Researcher: The site on this betaproteobacterial solute-binding protein (family 3/N-terminal domain-containing) mixes exposed nonpolar side chains with acidic and basic ones. How does a helical minibinder cover the greasy parts while accommodating the charges?

Target: MSGHFENRLESPMRTALRLATACLVMSLTLAAHALTFRAASDPYPPYGDPKHPDGGLGIEIIRAAYKTQGHEVTMEYVPWARAEAGVKNGTYDILPFTWRTDAREKVLLFSAPFAVGNVRFIKRKGDPFNFQGMESLEGKRIGVIQGYGYSDAFAQSTGFMRENGKDLPTNVHKLLLKHLDLTIEDETVARAALFADGPDMLEQIEFVKTPLAVNPLYITAGMQNPLAQEIISAFNKGLEIIKANGTYDRIFKKYGVERSVR

Starting binder: DSSLDMLKNIGPGYLSFYAEDFFEDAGDEEGLKLVEEFEKLVQEYEEVEDSAEDDDDEEAEKAAKKLMKKMAKALKKIYERMKKQ

The predicted pose of the binder on its target:
């Protein structure tokens, strides 16, 4: 009896091994494909805007940059001081719209800048005040937002009073009631926030001609976050890609904000 | 003129979005007509500005400046209407 017919079928073990290998490769591919980073900030129109269906100019840049790297970003709006504390302790992955300060450089990793703006004092219309260095602030009551960096020179200076307000429209209201002498914000952000809140306040204020600072705008990650290097390097690489392919310019044109990072 | 200053600092597309949202929320149809007029001027301005950039056309630059003033006037009407709400 010499007719053993062997059908050249694969063994069940070899079939199972090939299926397990395919599942492992597929699982590794899927795991390498999608990181989702949690961003948090206060409202910062036109850059981060909870009312805008596309999230705002800065949110679109950030999402477009990360999309080139296979990553996604979620956005949560909380008070700035909470967002900054959260990125430092790992509650959030990204602190968008960050101004560089010496204190922040010790604990946060910074991206390349993706925007820049003029941080200006805001006064009542007709006030003769002009900014002539920190000493020109002597005796002033100045409305600030808690945890904002504005500049290192401002943060280190004394001789004036800082009064925390909830947001810029609140500080402008206090300014108009003469409870403050000055307040501060990026001019573009101030104009957007006050227009959205009803433009009546815009007609009653002036922006001080000499800016406090010209501040680049960054994303940051906490140095203690195990993903911090990937968060920053993926953004930087994605930012270069969207600048080269025209997406960066298209987004800025969509919002009509002047591109100042050159 | 605060309207002209606004247009130099924030794009008309962003401003028209906020004004439209404001007037839709208020149910202000006359406000929405003002936004439509503004958007029409914005479109004309963008077309002229693209021509001026392409070939240093002095006539296109003059037309763009004229349209910017018209946009500032239209934006002022929107401001005044918003203040009535």
């Amino acid at each position: 009896m010499s007719g053993h017919f062997e059908n050249r079928l694969e063994s069940p073990m070899r079939t199972a091994l090939r299926l397990a290998t395919a599942c492992l490769v597929m699982s590794l591919t899927l795991a390498a494909h999608a990181l989702t980073f949690r961003a948090a900030s206060d409202p910062y129109p036109p850059y981060g805007d909870p009312k805008h269906p596309d999230g705002g100019l800065g949110i679109e840049i950030i999402r477009a940059a990360y999309k080139t790297q296979g990553h996604e970003v979620t956005m949560e709006y909380v008070p700035w001081a909470r967002a900054e504390a959260g990125v430092k302790n790992g509650t959030y992955d990204i602190l968008p719209f960050t101004w560089r300060t010496d204190a922040r450089e010790k604990v946060l990793l910074f991206s390349a800048p993706f925007a820049v703006g003029n941080v200006r004092f805001i006064k009542r219309k007709g006030d003769p005040f002009n900014f002539q260095g920190m000493e020109s602030l002597e005796g002033k009551r100045i409305g600030v937002i808690q945890g904002y960096g504005y500049s290192d020179a401002f943060a280190q200076s004394t001789g004036f009073m800082r009064e925390n307000g909830k947001d810029l429209p609140t500080n402008v209201h206090k300014l108009l009631l003469k409870h403050l002498d000055l307040t501060i914000e990026d001019e573009t952000v101030a104009r957007a926030a006050l227009f959205a809140d009803g433009p009546d306040m815009l007609e009653q204020i002036e922006f001080v001609k000499t800016p406090l600072a010209v501040n680049p705008l960054y994303i940051t990650a906490g140095m203690q976050n195990p993903l911090a290097q990937e968060i920053i390097s993926a953004f930087n690489k994605g930012l270069e890609i969207i600048k080269a392919n025209g997406t960066y310019d298209r987004i800025f044109k969509k919002y009509g904000v002047e591109r100042s990072v050159r | 003129d605060s309207s002209l200053d606004m247009l130099k600092n924030i794009g008309p597309g962003y401003l028209s979005f906020y004004a439209e949202d404001f007037f839709e929320d208020a149910g202000d149809e006359e406000g929405l007509k003002l936004v439509e007029e503004f958007e029409k001027l914005v479109q004309e301005y963008e077309e002229v500005e693209d021509s001026a950039e392409d070939d240093d056309d002095e006539e296109a630059e003059k037309a763009a400046k004229k349209l910017m003033k018209k946009m500032a006037k239209a934006l002022k009407k929107i401001y005044e209407r918003m203040k009535k709400q």

Modeller: We can take it round by round, comparing each variant with the baseline, the best design so far. Structures and outcomes are all computed, with no laboratory measurement behind them.

Researcher: Say whether p.Ile10Val in the binder raises binding.

Modeller: It does, in the prediction, and becomes the baseline. Valine, in helix 1, rests against target Arg191 and Ala192 as isoleucine did. Binder Gly11 loses a backbone hydrogen bond, but Asn9 gains bonds to target Thr188 and Arg259, and Tyr14 gains one to the target's Pro46 backbone. The smaller side chain may let its neighbours settle better.

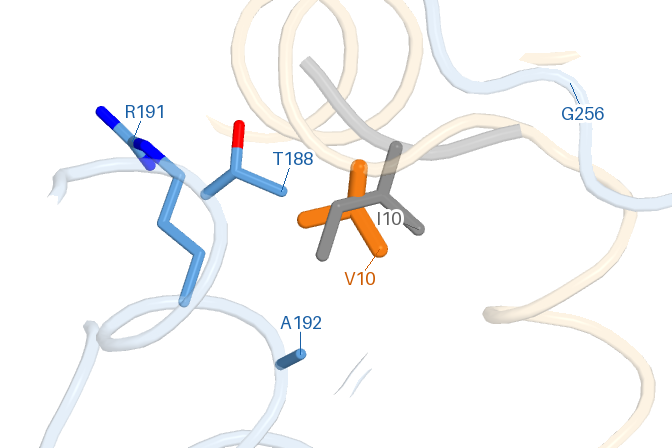
The p.Ile10Val replacement near target Thr188, Arg191 and Ala192, with the old side chain gray, the new one orange and target residues blue. These views use one predicted model apiece and draw its polar contacts as dashes; the text goes by what most predictions agree on, which may be fewer bonds.

Researcher: With p.Tyr14Leu/p.Met82Val, is binding tightened or loosened?

Modeller: Greatly loosened, by the look of the model. In helix 2, Leu14 still touches target Pro46 and Tyr255, but loses tyrosine's hydrogen bond and its contacts with His52 and Gly56. In helix 4, Val82 keeps target Pro199 but no longer reaches Phe195. Either shortening could be responsible.

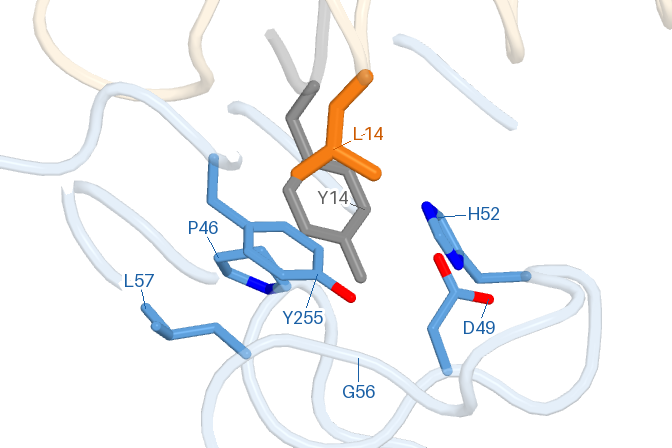
The p.Tyr14Leu replacement near target Pro46, His52 and Tyr255.

Researcher: Suppose p.Pro12Ile/p.Lys83Arg were introduced. What would happen to binding?

Modeller: It is predicted to weaken sharply, and the binder cannot be placed reliably. Pro12, at the start of helix 2, only grazes target Tyr255 and Gly256, while Lys83 forms a salt bridge with target Glu203. Arginine keeps the charge, so losing proline's rigidity is a possible cause, but the two effects cannot be separated.

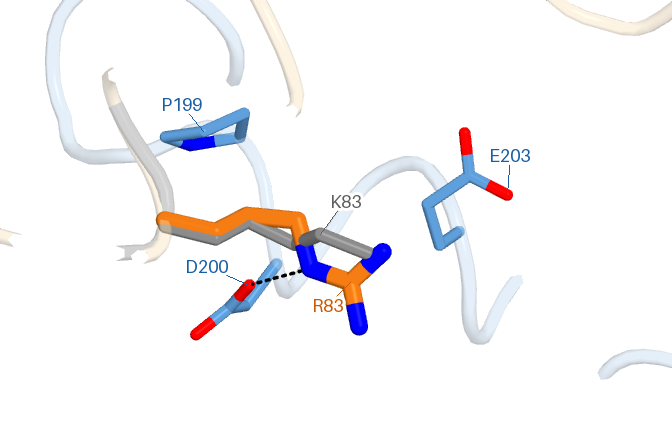
The p.Lys83Arg replacement near target Pro199, Asp200 and Glu203.

Researcher: Is the p.Leu15Lys/p.Phe17Leu/p.Lys83Tyr variant predicted to be the better binder?

Modeller: No, predicted far worse, with no dependable binding position. In the baseline, Leu15 lies against target Phe195, Phe17 covers the target's Lys51–Pro53 loop, and Lys83 pairs with Glu203. The variant charges a nonpolar contact, removes a ring and forfeits a salt bridge, any of which might hurt.

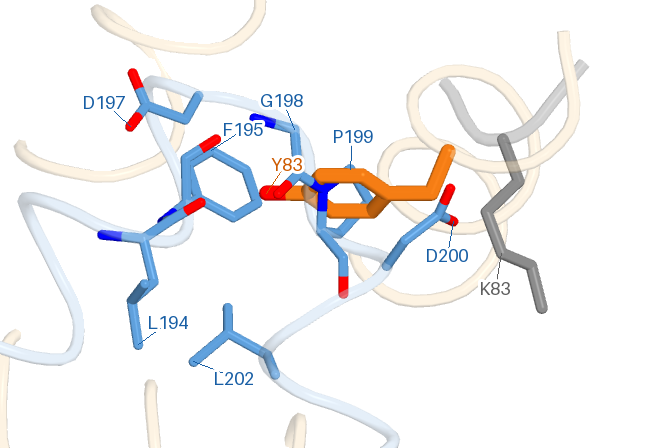
The p.Lys83Tyr replacement, laid onto the earlier design's pose, near target Phe195, Pro199 and Asp200.

Researcher: Say whether p.Asn9Gly/p.Met82Lys raises binding.

Modeller: It doesn't; predicted binding drops steeply. Asn9 lies against target Glu187 and Arg191 and bonds to Thr188 and Arg259, whereas glycine just skims the surface and may also loosen helix 1. Lys82 trades nonpolar contact with target Phe195 and Pro199 for a hydrogen bond to the Phe195 backbone. Binder Met6 and Val10 also slip off Arg191.

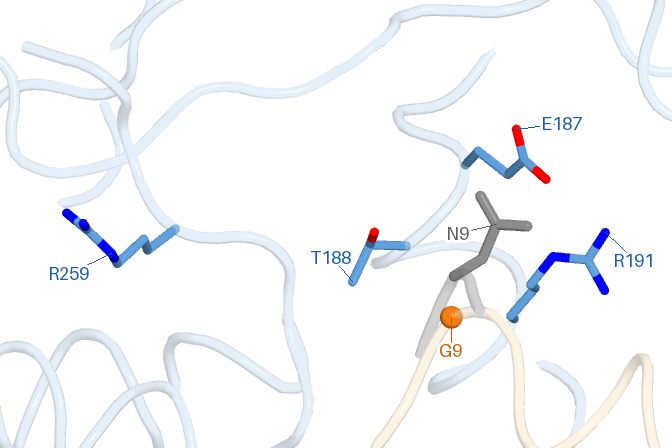
The p.Asn9Gly replacement near target Glu187, Thr188, Arg191 and Arg259.

Researcher: Does p.Met6Gln/p.Asp50Trp tighten or loosen binding?

Modeller: It loosens it a great deal in the prediction, leaving the binder's placement uncertain. Met6, in helix 1, nestles against target Arg191, Phe195 and Leu202, a largely nonpolar setting for glutamine's amide. Tryptophan cannot make the salt bridge that Asp50, in helix 3, forms with target Lys253. Both may contribute.

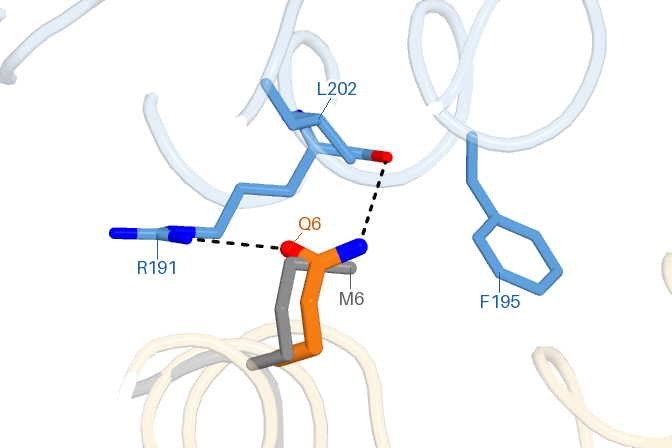
The p.Met6Gln replacement near target Arg191, Phe195 and Leu202.

Researcher: Suppose the binder carried p.Val10Leu/p.Gly13Tyr/p.Met82Arg. What would happen?

Modeller: Binding would probably weaken. Leu10 keeps target Ala192 but swaps Arg191 for Pro46. Tyr13, in helix 2, gives up glycine's backbone bond to target Tyr255, instead bonding to His52 and leaning on Lys254 and Tyr255. Arg82 bonds to the target's Phe195 backbone but stops packing against that residue. Binder Asn9 and Tyr14 each lose a hydrogen bond, so the added bulk may disturb the fit.

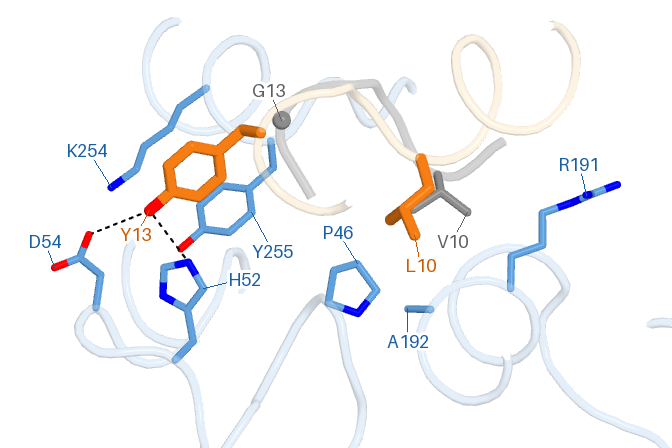
The p.Val10Leu/p.Gly13Tyr replacements near target Pro46, His52, Arg191, Ala192, Lys254 and Tyr255.

Researcher: Is the p.Met6Arg variant predicted to bind better?

Modeller: No, predicted far worse, and no trustworthy complex emerges. This single replacement puts a positive charge where methionine meets target Phe195, Leu202 and the likewise positive Arg191. Together with the glutamine variant, it suggests that position 6 needs a nonpolar side chain.

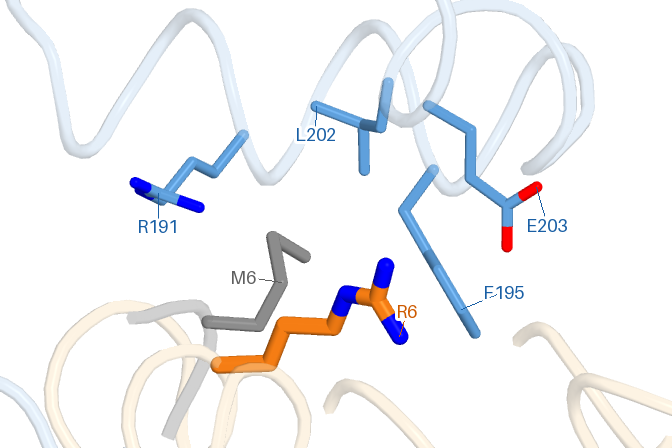
The p.Met6Arg replacement near target Arg191, Phe195 and Leu202.

Researcher: Say whether p.Phe22Leu/p.Lys83Ser raises binding.

Modeller: It doesn't; it lowers predicted binding. Phe22, in helix 2, only brushes target Gly198, and neither new residue keeps a lasting hold on the target. Losing the salt bridge to target Glu203 is a plausible cause, though binder Tyr14 also shifts away from His52 and Phe17 leaves Lys51.

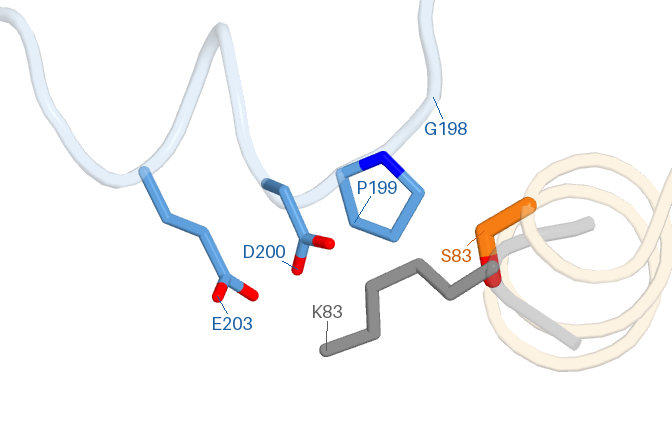
The p.Lys83Ser replacement near target Pro199, Asp200 and Glu203.

Researcher: With p.Asn9Gly/p.Phe17Glu/p.Asp21Lys, is binding tightened or loosened?

Modeller: Much loosened, by the look of the prediction, which finds no convincing arrangement. Glycine again removes the Asn9 side chain, and glutamate replaces the ring covering target Lys51, His52 and Pro53. Asp21, in helix 2, forms a salt bridge with target Lys51, which lysine would be expected to repel. None can be singled out.

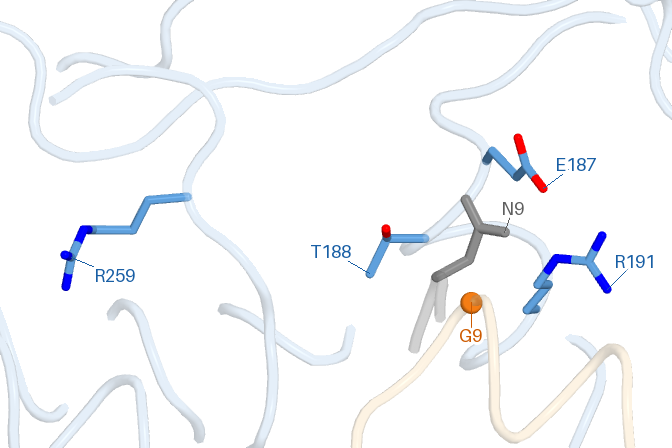
The p.Asn9Gly replacement near target Glu187, Thr188, Arg191 and Arg259.

Researcher: Suppose p.Ser2Val/p.Asn9His/p.Leu75Phe were introduced. What then?

Modeller: Binding would likely improve, and all three join the baseline. Val2, in helix 1, reaches target Glu203, where serine had no regular contact. His9 loses the bond to target Arg259 but makes one to Glu187, keeping its contacts with Thr188 and Arg191. Phe75, in helix 4, meets target Phe195 as leucine did, now offering a ring. Binder Tyr79 also gains a bond to the target's Pro199 backbone. The credit belongs to the set.

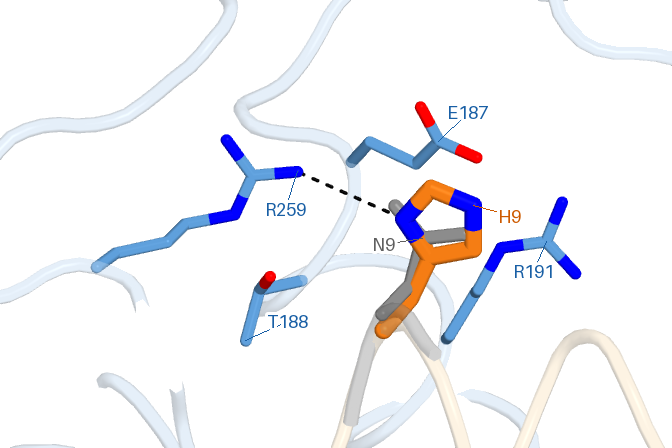
The p.Asn9His replacement near target Glu187, Thr188, Arg191 and Arg259.

Researcher: Is the p.Gly13Gln variant predicted to be the better binder?

Modeller: No, predicted worse. Glutamine rests on target Lys254, but binder positions 13 and 14 both lose backbone hydrogen bonds to target Tyr255. The new contacts, including a salt bridge from binder Glu53 to target Lys253, apparently fail to compensate.

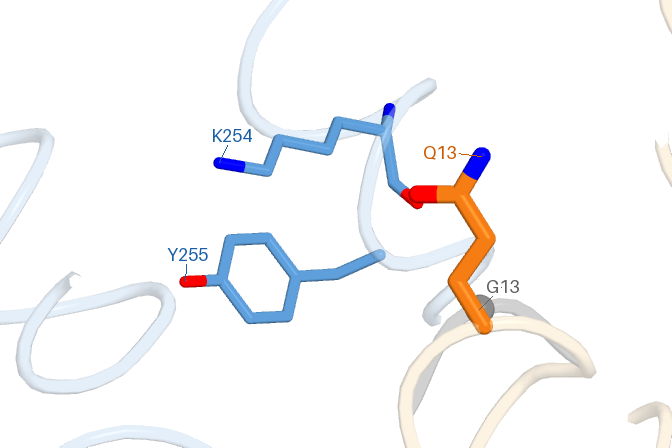
The p.Gly13Gln replacement near target Lys254 and Tyr255.

Researcher: Say whether p.Met6Leu raises binding.

Modeller: It does, as modelled, and is carried forward. Leucine touches the same target Arg191, Phe195 and Leu202, staying nonpolar while being less flexible than methionine, which may help it fit. Binder Val2 now reaches target Leu202, Tyr79 bonds to Glu203, and an unfavorable approach between binder Glu80 and target Glu203 disappears, although Tyr14 loses its backbone bond to Tyr255.

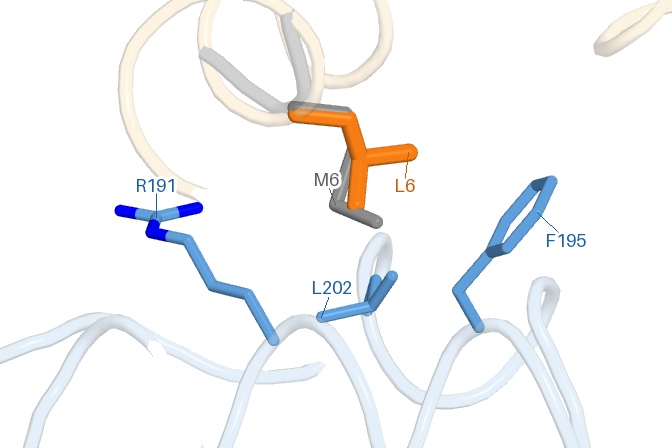
The p.Met6Leu replacement near target Arg191, Phe195 and Leu202.

Researcher: With p.Gly13Glu/p.Glu20Lys, is binding tightened or loosened?

Modeller: Tightened, by the look of the model, so both are kept. Glu13 gives up the backbone bond to target Tyr255, but bonds to His52 and lies against Lys254 and Tyr255. Tyrosine made similar contacts in a poorer variant, so glutamate's negative charge near Lys254 may matter. Position 20, in helix 2, stays clear of the target before and after, but an indirect contribution remains possible.

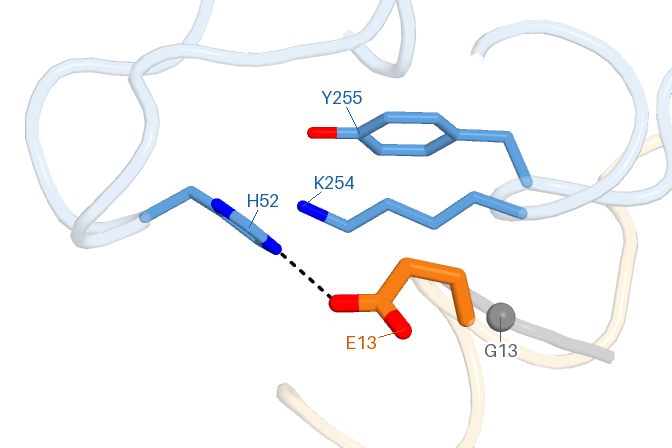
The p.Gly13Glu replacement near target His52, Lys254 and Tyr255.

Researcher: Which design is best overall?

Modeller: That last variant, predicted to bind far better than the start, with a confidently modelled interface. It carries p.Ser2Val/p.Met6Leu/p.Asn9His/p.Ile10Val/p.Gly13Glu/p.Glu20Lys/p.Leu75Phe.

Final binder: DVSLDLLKHVGPEYLSFYAKDFFEDAGDEEGLKLVEEFEKLVQEYEEVEDSAEDDDDEEAEKAAKKLMKKMAKAFKKIYERMKKQ

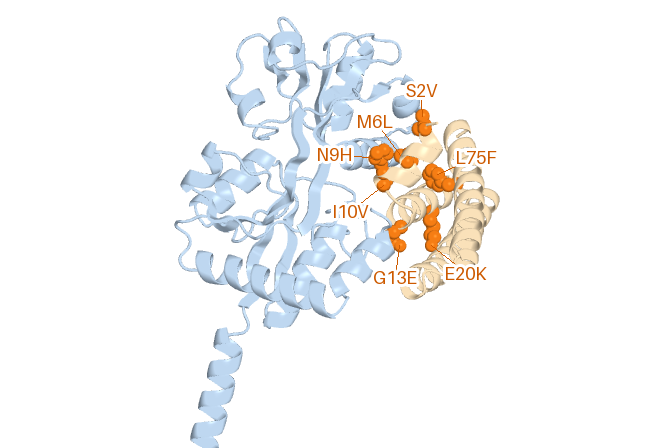
The whole final complex, with the target pale blue, the binder pale orange and side chains that differ from the start as orange spheres.

Researcher: What does this target want from a binder?

Modeller: The predictions favor nonpolar and aromatic cover for target Phe195, supplied by binder Leu6, Leu15, Tyr18, Phe75, Tyr79 and Met82, with a compact Val10 against Arg191 and Ala192. The single replacements give the firmest support to Leu6 and Val10. Binder Tyr14, Phe17 and Tyr18 present rings to the target's Pro45–Pro53 loop, with both tyrosines bonding to Asp49.

Around these, the predictions favor matched polar partners: binder His9 with target Glu187, Glu13 with His52, Asp5 with Arg191, Asp50 with Lys253, and Lys83 with Glu203. They argue against arginine at binder position 6 and glutamine at 13. Less certainly, since these came in combinations, they disfavor glycine at 9, losing the rings at 14 or 17, shortening or charging Met82, and replacing Lys83.